Reading a tyrosine-centred site on an F5/8 type C domain, one substitution at a time

The residue that stands out at this site is a tyrosine on a loop of the target, because one helix of the binder lines up several side chains against it. The target is an F5/8 type C domain-containing protein from Streptomycetaceae, possibly one domain of a longer protein. The binder is a 63-residue minibinder with three helices. Structures and outcomes alike were computed, not measured, so every effect on binding below, however plausible, is only a prediction.

Target sequence: MSAGTTYTYTVKARDVAGNISAASAPVSATTETGNPGETPLSQGKRAWASSTENGGSGPELAVDGKGDTRWSSAFQDNQWINVDLGSSKTLSKVVLKWEGAYAKGFKVQVSDDPDFGTWKDLYTTSNGTGGTQTLDVNGQGRYVRILGQTRATPYGISLYELQVYGK

Starting binder sequence: QEEEFKEEFARDLEELYEKYLKKGKEGEFLKASRKVLDEYFRNNEDFSADFLYEVFYEMMGKV

Modelled complex:
């Protein structure tokens, strides 16, 4: 295959490391064990987003515990998804399962303001690698946002799972 | 088998490139190519995401 113009992207879908490739499945299947943090705080919670690619890719699909459903944004940078954890929580880990249209630059933010008028950054990168990323974080708040600042692809920011752990 | 699928995917994208992107219709190209990409992922668990996205980027025509 060849095109008249070469699009220069440095895009690498990362191999899923270790158990993270099954993170959505074990979490969704094992809510009863008593292991701290096994069920993400975000599962089944209210989610909303800056945009949605179409009616089959709404933000609720990133928190439904199903690794084959996804949220996808409009095809623009600076797209975000929020989740309401229901109350203020102490956050220790965020697992992101990206679809191939992942964010290269993104932040994980926490807030007690549902409009994110004030917030704290828990994680920031301009070199995201996609795939399944497990992020150790340390913060407290009710609402968690993934702010996809720059896309790795021309498609919308796309996320199979947003899993927030803590207590 | 895998190589044959990858060649078909590349051919489908090339058709969309010729029909849309080469004529300056980037929005139409992205919508159509997204649907093709989703179809290939849905219908073939053996496709490498790296390969499919690399083929897509070669076809985008942006420098």
């Amino acid at each position: 295959m060849s095109a008249g113009t070469t699009y220069t992207y440095t895009v690498k879908a990362r191999d899923v490391a270790g158990n993270i490739s099954a993170a959505s499945a074990p979490v969704s299947a094992t809510t009863e064990t008593g292991n701290p943090g096994e069920t993400p705080l975000s599962q089944g919670k209210r989610a909303w987003a800056s945009s949605t690619e179409n009616g089959g890719s709404g933000p609720e699909l990133a928190v439904d515990g199903k690794g084959d459903t996804r949220w996808s944004s409009a095809f623009q940078d600076n797209q975000w998804i929020n989740v309401d954890l229901g109350s203020s929580k102490t956050l220790s880990k965020v697992v992101l399962k990206w679809e191939g249209a992942y964010a290269k630059g993104f932040k994980v933010q926490v807030s007690d303001d549902p409009d994110f008028g004030t917030w704290k950054d828990l994680y920031t990168t301009s070199n995201g690698t996609g795939g399944t990323q497990t992020l150790d974080v340390n913060g407290q708040g009710r609402y968690v946002r993934i702010l996809g600042q720059t896309r790795a692809t021309p498609y919308g920011i796309s996320l199979y799972e947003l899993q927030v752990y803590g207590k | 088998q895998e190589e044959e699928f990858k060649e078909e995917f590349a051919r489908d994208l090339e058709e969309l490139y010729e029909k849309y992107l080469k004529k300056g219709k980037e929005g139409e190209f992205l919508k159509a190519s997204r649907k093709v990409l989703d179809e290939y992922f849905r219908n073939n668990e053996d496709f490498s995401a790296d390969f499919l996205y690399e083929v897509f980027y070669e076809m985008m025509g942006k420098v």

That tyrosine is Y155 of the target. Around it lie F75, P154 and G100, then a charged group: E53, E99 and R70. S72, S158 and Y160 add polar groups. In the starting design, L30, S33, R34 and L37 on binder helix 2 all touched Y155. R34 also formed salt bridges with target E53 and E99, while D38 formed one with target R70. From helix 3, Y53, F56 and Y57 covered the other side of the tyrosine and its neighbours. Each round below was compared with the incumbent, meaning the best design so far.

The first round made two substitutions together, A10E on helix 1 and F41R on helix 2. The pair was expected to enhance affinity, and it became the incumbent. Position 10 had no steady contact with the target before or after. F41 had only grazed target E99, whereas R41 formed a salt bridge with E99 and an H-bond to Y160, despite sitting near the like-charged R70. A positive charge beside E99 probably helped, but the two changes were never separated, so neither can take the credit alone.

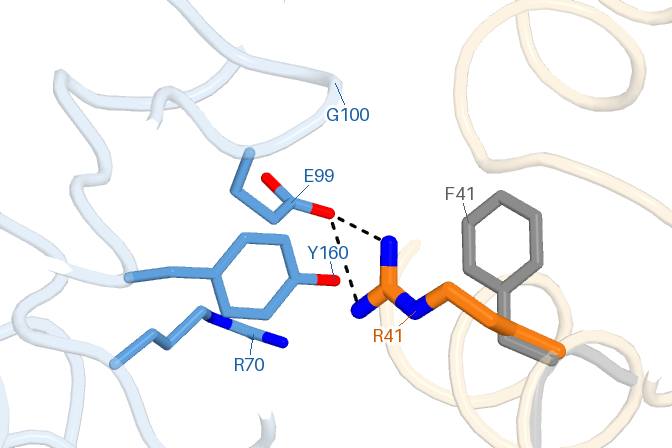
Close-up of F41R with the old binder laid onto the new pose, old side chain gray, new one orange, and target residues R70, E99, G100 and Y160 blue. Each close-up shows one of several predicted models, with close polar atoms joined by dashes; some don't hold up in repeat predictions, and the text doesn't count them.

Next came R34A, in the middle of helix 2. It was expected to reduce affinity greatly, so the incumbent stayed. R34 had bridged target E53 and E99, H-bonded to S72 and S158, and lain against Y155. Alanine has no charge and little reach, so it could replace none of the polar links, which is the likely reason the model no longer placed the binder with confidence.

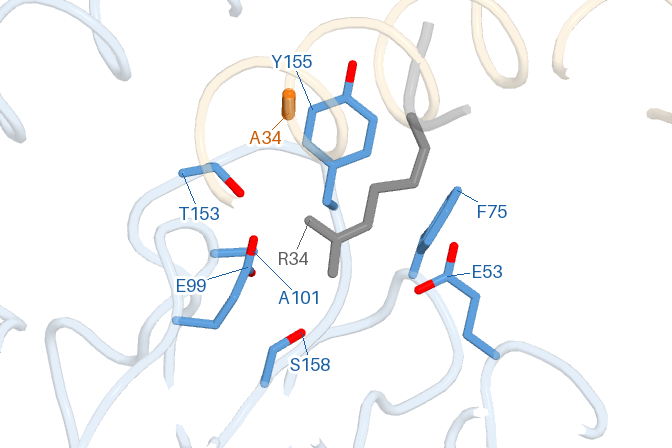
Close-up of R34A, the variant laid onto the earlier design's pose, with target residues including E53, E99, Y155 and S158.

S33L followed, one residue earlier on the same helix. This substitution, too, was expected to reduce affinity by a large margin, and it was not kept. S33 had made an H-bond to target Y155. Leucine is bulkier and cannot form that bond, and either property may have counted against it. The prediction gave no dependable binding position, so there are no new contacts to read.

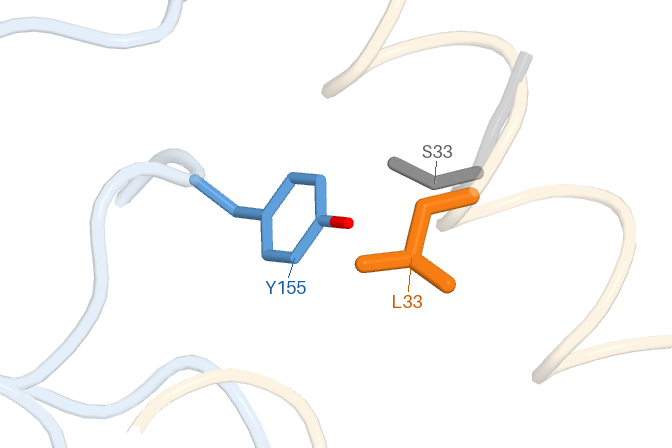
Close-up of S33L, the variant laid onto the earlier design's pose, with target residue Y155.

R34E then put the opposite charge at position 34. It is expected to reduce affinity severely, and the incumbent was unchanged. Where R34 had paired with target E53 and E99, a glutamate would bring a third negative charge. Repulsion is a reasonable inference, although the modelled complex was too uncertain to show it directly.

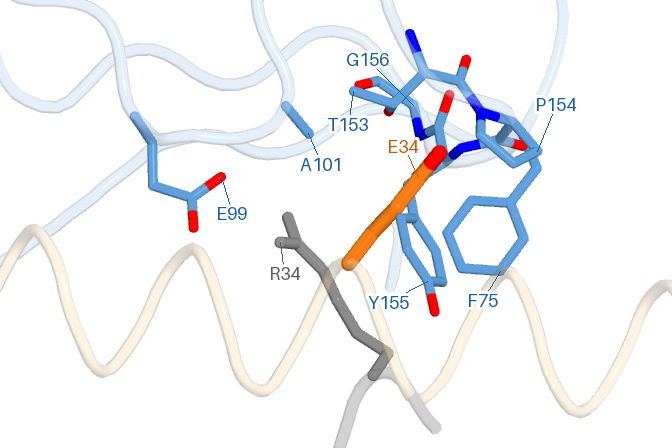
Close-up of R34E, the variant laid onto the earlier design's pose, with target residues including E99, P154 and Y155.

In the following round L30K changed the greasy contact at the start of this helix 2 patch. A large reduction in affinity was expected, and the substitution was dropped. L30 had rested against target F75, P154 and Y155, two aromatic rings and a proline. A charged lysine is a poor match for a nonpolar pocket like that, which probably explains why the placement became unreliable.

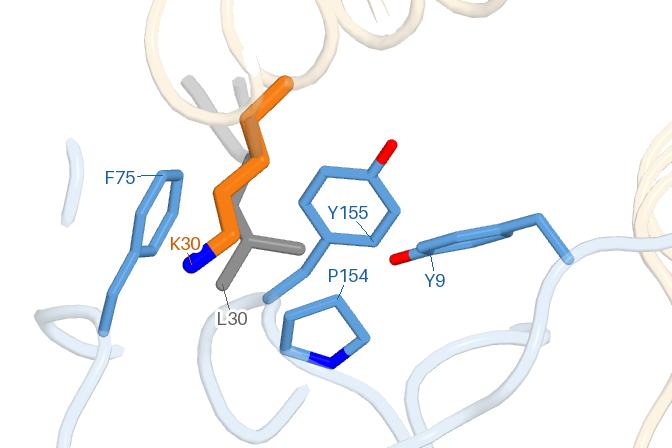
Close-up of L30K, with target residues Y9, F75, P154 and Y155.

L21V tested a position on helix 1 that faces away from the target. It was expected to leave affinity about where it was, and the incumbent was retained. Neither leucine nor valine touched the target steadily. The pose did shift, and R34 lost its H-bond to S72 while L37 lost its contact with Y155. Those losses evidently did not cost much in the prediction.

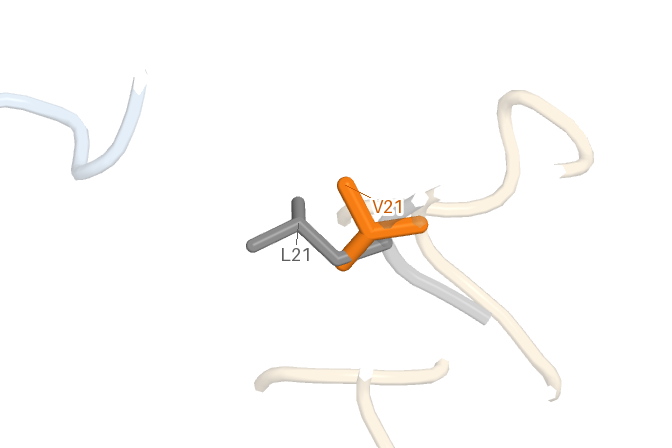
Close-up of L21V, the old binder laid onto the new pose, with no target residue close enough to be drawn.

R34H/D38I altered both charged positions of helix 2 at once. Together they were expected to reduce affinity drastically, so neither was carried forward. R34 had held target E53 and E99, and D38 had held target R70. Isoleucine cannot form a salt bridge, and histidine is shorter than arginine and often uncharged. Losing charge pairing is the likely problem, but this round cannot say which substitution did more harm, and no trustworthy pose emerged.

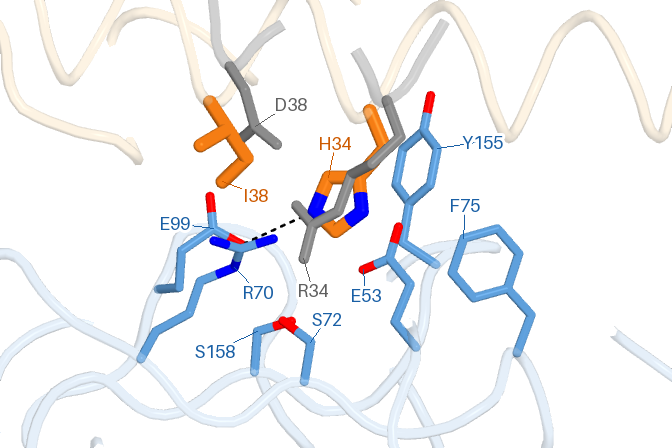
Close-up of R34H/D38I, with target residues including E53, R70, E99 and Y155.

D38Y then changed position 38 alone. It was expected to reduce affinity to a large extent, and the incumbent remained. The aspartate had made a salt bridge with target R70 while tolerating the like charge of E99 nearby. Tyrosine has no negative charge to offer R70 and is much larger, so both the lost pairing and the added bulk are plausible causes. Again, the model could not settle on a binding position.

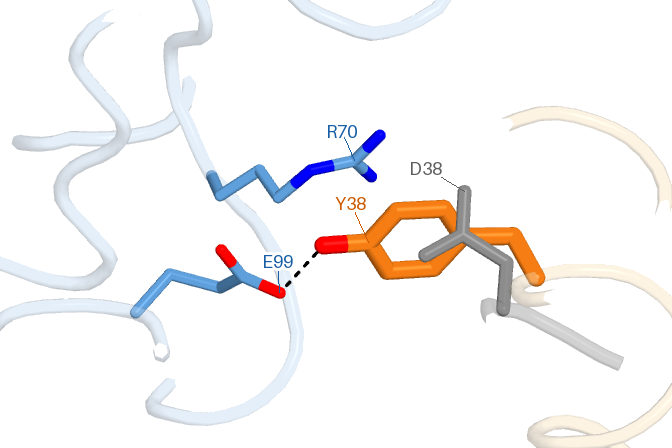
Close-up of D38Y, with target residues R70 and E99.

With R34V, position 34 received a nonpolar side chain. Affinity was expected to fall heavily, and the substitution was set aside. Valine might in principle have sat against Y155, but it could not pair with target E53 and E99 or H-bond to S72 and S158. Like alanine, it left the charged group without a partner, and the predicted placement was not reliable.

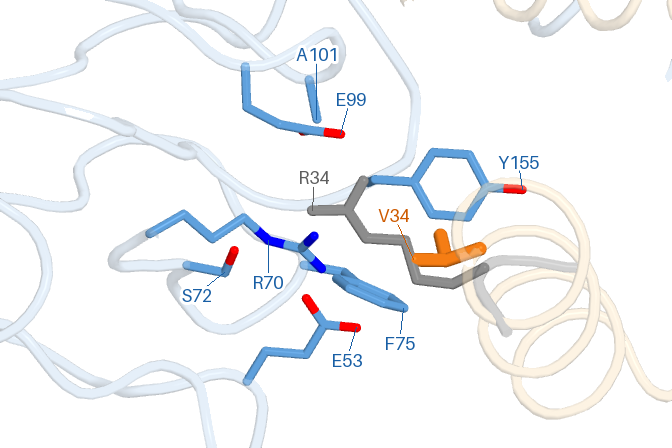
Close-up of R34V, the variant laid onto the earlier design's pose, with target residues including E53, R70, E99 and Y155.

S33E returned to the serine facing Y155. It was expected to reduce affinity markedly, a large drop like that of S33L, and was not adopted. Glutamate can form H-bonds, so polarity alone was not enough here. Since leucine and glutamate are both much larger than serine, limited room is the simplest inference that covers both, though without a confident complex it stays an inference.

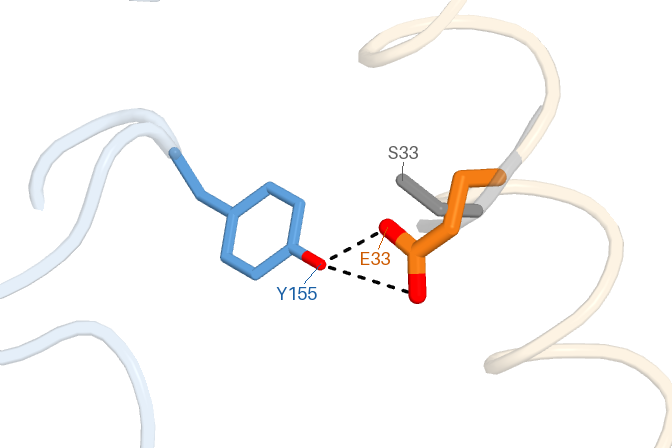
Close-up of S33E, with target residue Y155.

Y53E moved to helix 3, where the tyrosine had H-bonded to target E99 and rested on G100 and Y155. The substitution was expected to enhance affinity by a large margin and became the incumbent. The new glutamate H-bonded to the backbone of G100 and to the side chain of Y160, at the price of sitting close to the like-charged E99. The pose also shifted, and Y57 gained an H-bond to E99. The new polar links may outweigh the repulsion, but the contacts alone do not fully account for so large a gain.

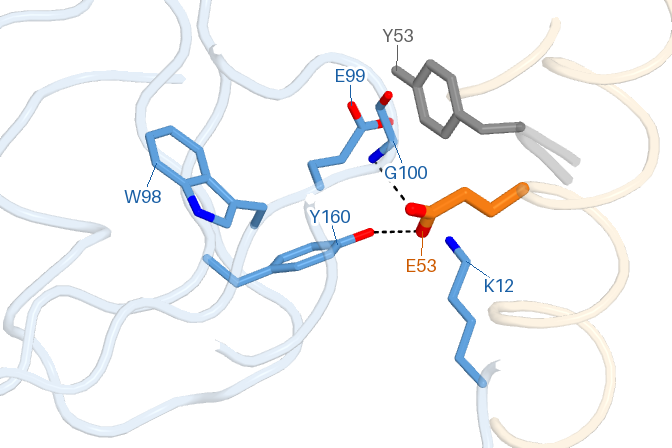
Close-up of Y53E, the old binder laid onto the new pose, with target residues K12, W98, E99, G100 and Y160.

M60V came next, near the end of helix 3. It was expected to make no real difference to affinity, so the incumbent stayed in place. Methionine had touched target Y155, and valine did too. Both are nonpolar, and that seems to be all this edge of the tyrosine asked for.

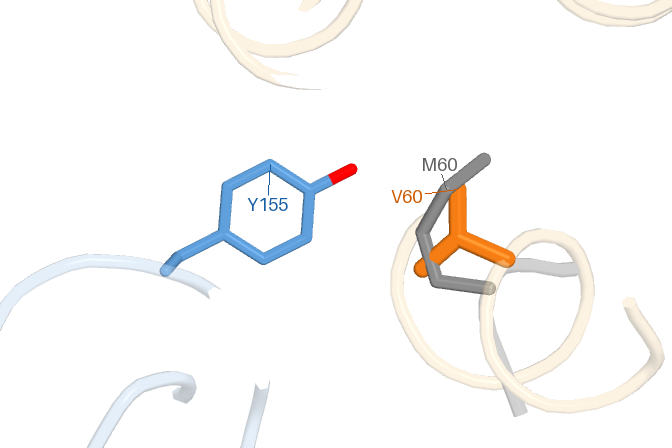
Close-up of M60V, with target residue Y155.

M59Y changed the neighbouring residue. It was expected to enhance affinity and was carried forward. Neither the methionine nor the tyrosine had a steady contact with the target, so the interface does not explain the gain. The pose shifted, and an indirect effect through the binder itself is possible, but nothing here demonstrates it.

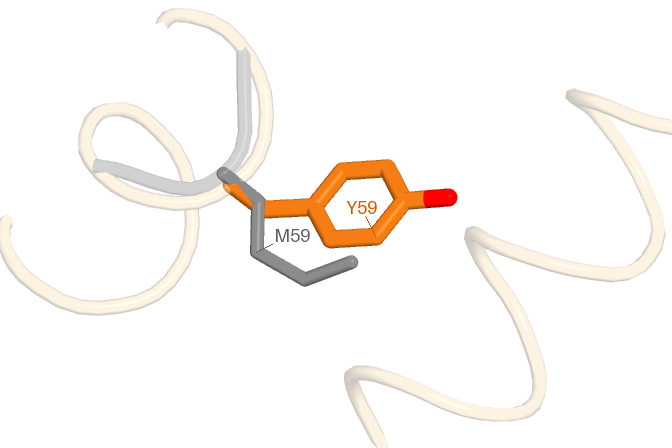
Close-up of M59Y, the old binder laid onto the new pose, with no target residue close enough to be drawn.

L30M offered a gentle swap at position 30, one nonpolar side chain for another. Even so, it was expected to reduce affinity sharply, and the leucine was kept. Methionine still reached target F75, P154 and Y155, the same three residues as before. The contacts therefore do not explain the drop. Leucine's more compact shape may suit the pocket better than methionine's flexible chain, but that is a guess.

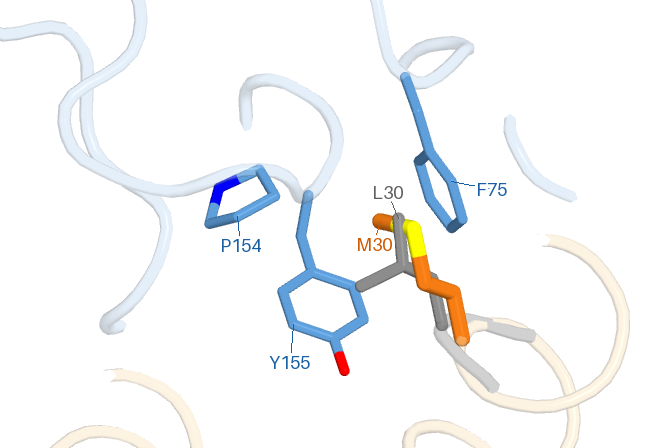
Close-up of L30M, with target residues F75, P154 and Y155.

R41K exchanged one positive side chain for another on helix 2. It was expected to enhance affinity, and the lysine joined the incumbent. The salt bridge with target E99 and the H-bond to Y160 both survived, while the broader packing against E99 disappeared. R70 remained close by, with its like charge. What was kept shows why lysine could serve here, but not why it was predicted to be better than arginine.

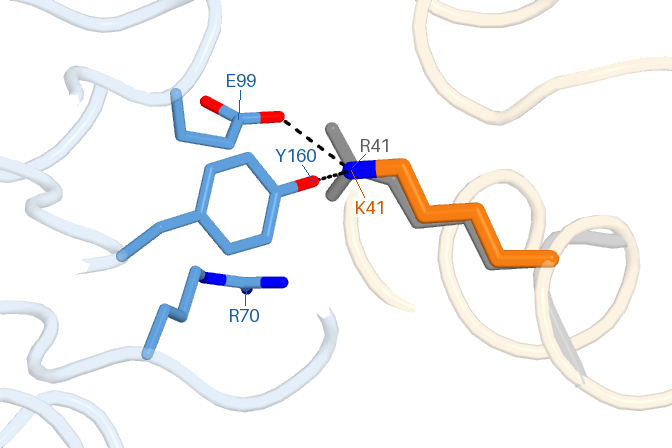
Close-up of R41K, the old binder laid onto the new pose, with target residues R70, E99 and Y160.

L30A shortened the side chain at position 30. It was expected to reduce affinity strongly, and the incumbent held. Alanine still touched target F75 and Y155 but no longer reached P154. The small side chain probably left the nonpolar pocket underfilled.

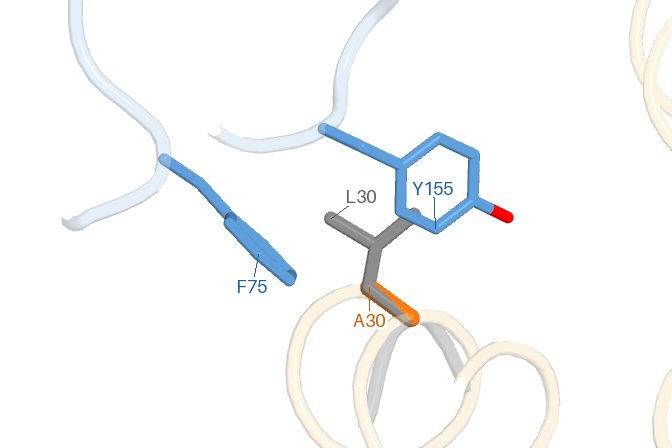
Close-up of L30A, the old binder laid onto the new pose, with target residues F75 and Y155.

L30P/E39F paired a proline in helix 2 with a new aromatic residue further along. The combination was expected to reduce affinity profoundly and was rejected. F39 did find new nonpolar contacts, with target V16 and I20. P30, however, kept only Y155, and S33 lost its H-bond to that same tyrosine. Proline tends to disrupt helices, which may be why its neighbours suffered, but the two substitutions were not tested apart.

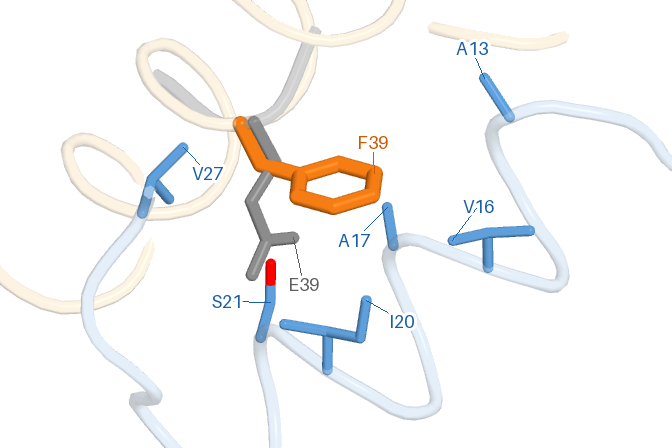
Close-up of E39F, the old binder laid onto the new pose, with target residues including V16 and I20.

K41F/F56Y changed helix 2 and helix 3 together. The pair was expected to reduce affinity by a wide margin, leaving the incumbent as it was. F41 lay against target R70 and Y160 but gave up the salt bridge with E99. Y56 kept its contact with Y155 and added an H-bond to it. Elsewhere, L30 lost P154 and S33 lost its H-bond to Y155. The missing charge at position 41 is a likely contributor, though the share due to F56Y is unknown.

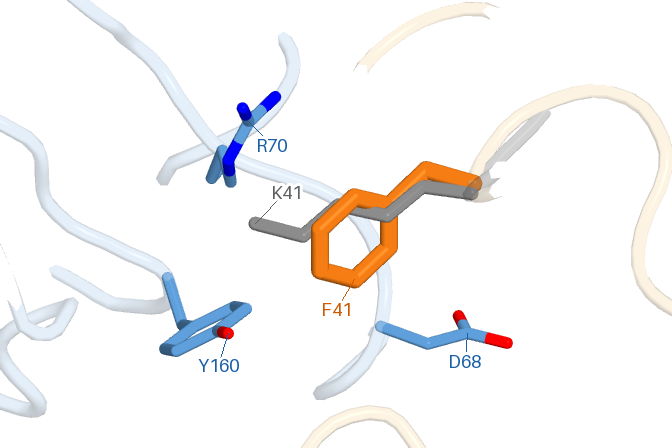
Close-up of K41F, the old binder laid onto the new pose, with target residues D68, R70 and Y160.

The best design overall was therefore the one that came out of the R41K round. It differs from the start by A10E, F41K, Y53E and M59Y, and is expected to enhance affinity greatly relative to it, with a confidently predicted interface.

Final binder sequence: QEEEFKEEFERDLEELYEKYLKKGKEGEFLKASRKVLDEYKRNNEDFSADFLEEVFYEYMGKV

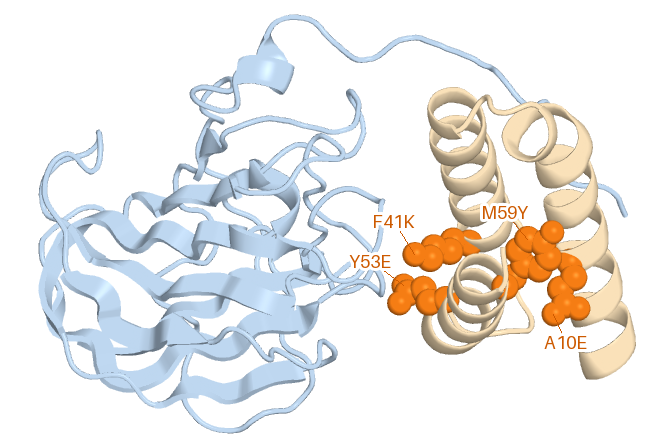
The whole final complex, with the target pale blue, the binder pale orange, and the side chains that differ from the start shown as orange spheres.

So what does this target want from a binder? The predictions favor a helix that treats Y155 as its centre and satisfies the charges around it. Position 30 should stay leucine, against F75, P154 and Y155: lysine, methionine and alanine each fared far worse there, and proline did so alongside E39F. Position 33 wants something small and polar, and the serine should be left alone, since both larger replacements failed.

Position 34 calls for arginine, which answers target E53 and E99 together. Alanine, valine and glutamate all failed there, as did histidine in combination with D38I. Position 38 favors aspartate, facing R70. Tyrosine failed there on its own, and isoleucine failed only as part of that same pair.

Position 41 favors a positive charge near E99, with lysine predicted to be better than arginine; the case against phenylalanine is weaker, because F56Y came with it. At position 53, glutamate is strongly preferred over tyrosine, reaching G100 and Y160 even with E99 close by. Position 56 is best kept as phenylalanine against Y155 until tyrosine has been tried alone, and position 60 seems to need only a nonpolar side chain, methionine or valine.

The things to avoid are removing or reversing the charges that face E53, E99 and R70, crowding the serine at 33, and assuming that any greasy residue can replace L30. M59Y is a useful caution as well: a substitution with no steady contact of its own can still change the prediction, and the contacts will not always say why.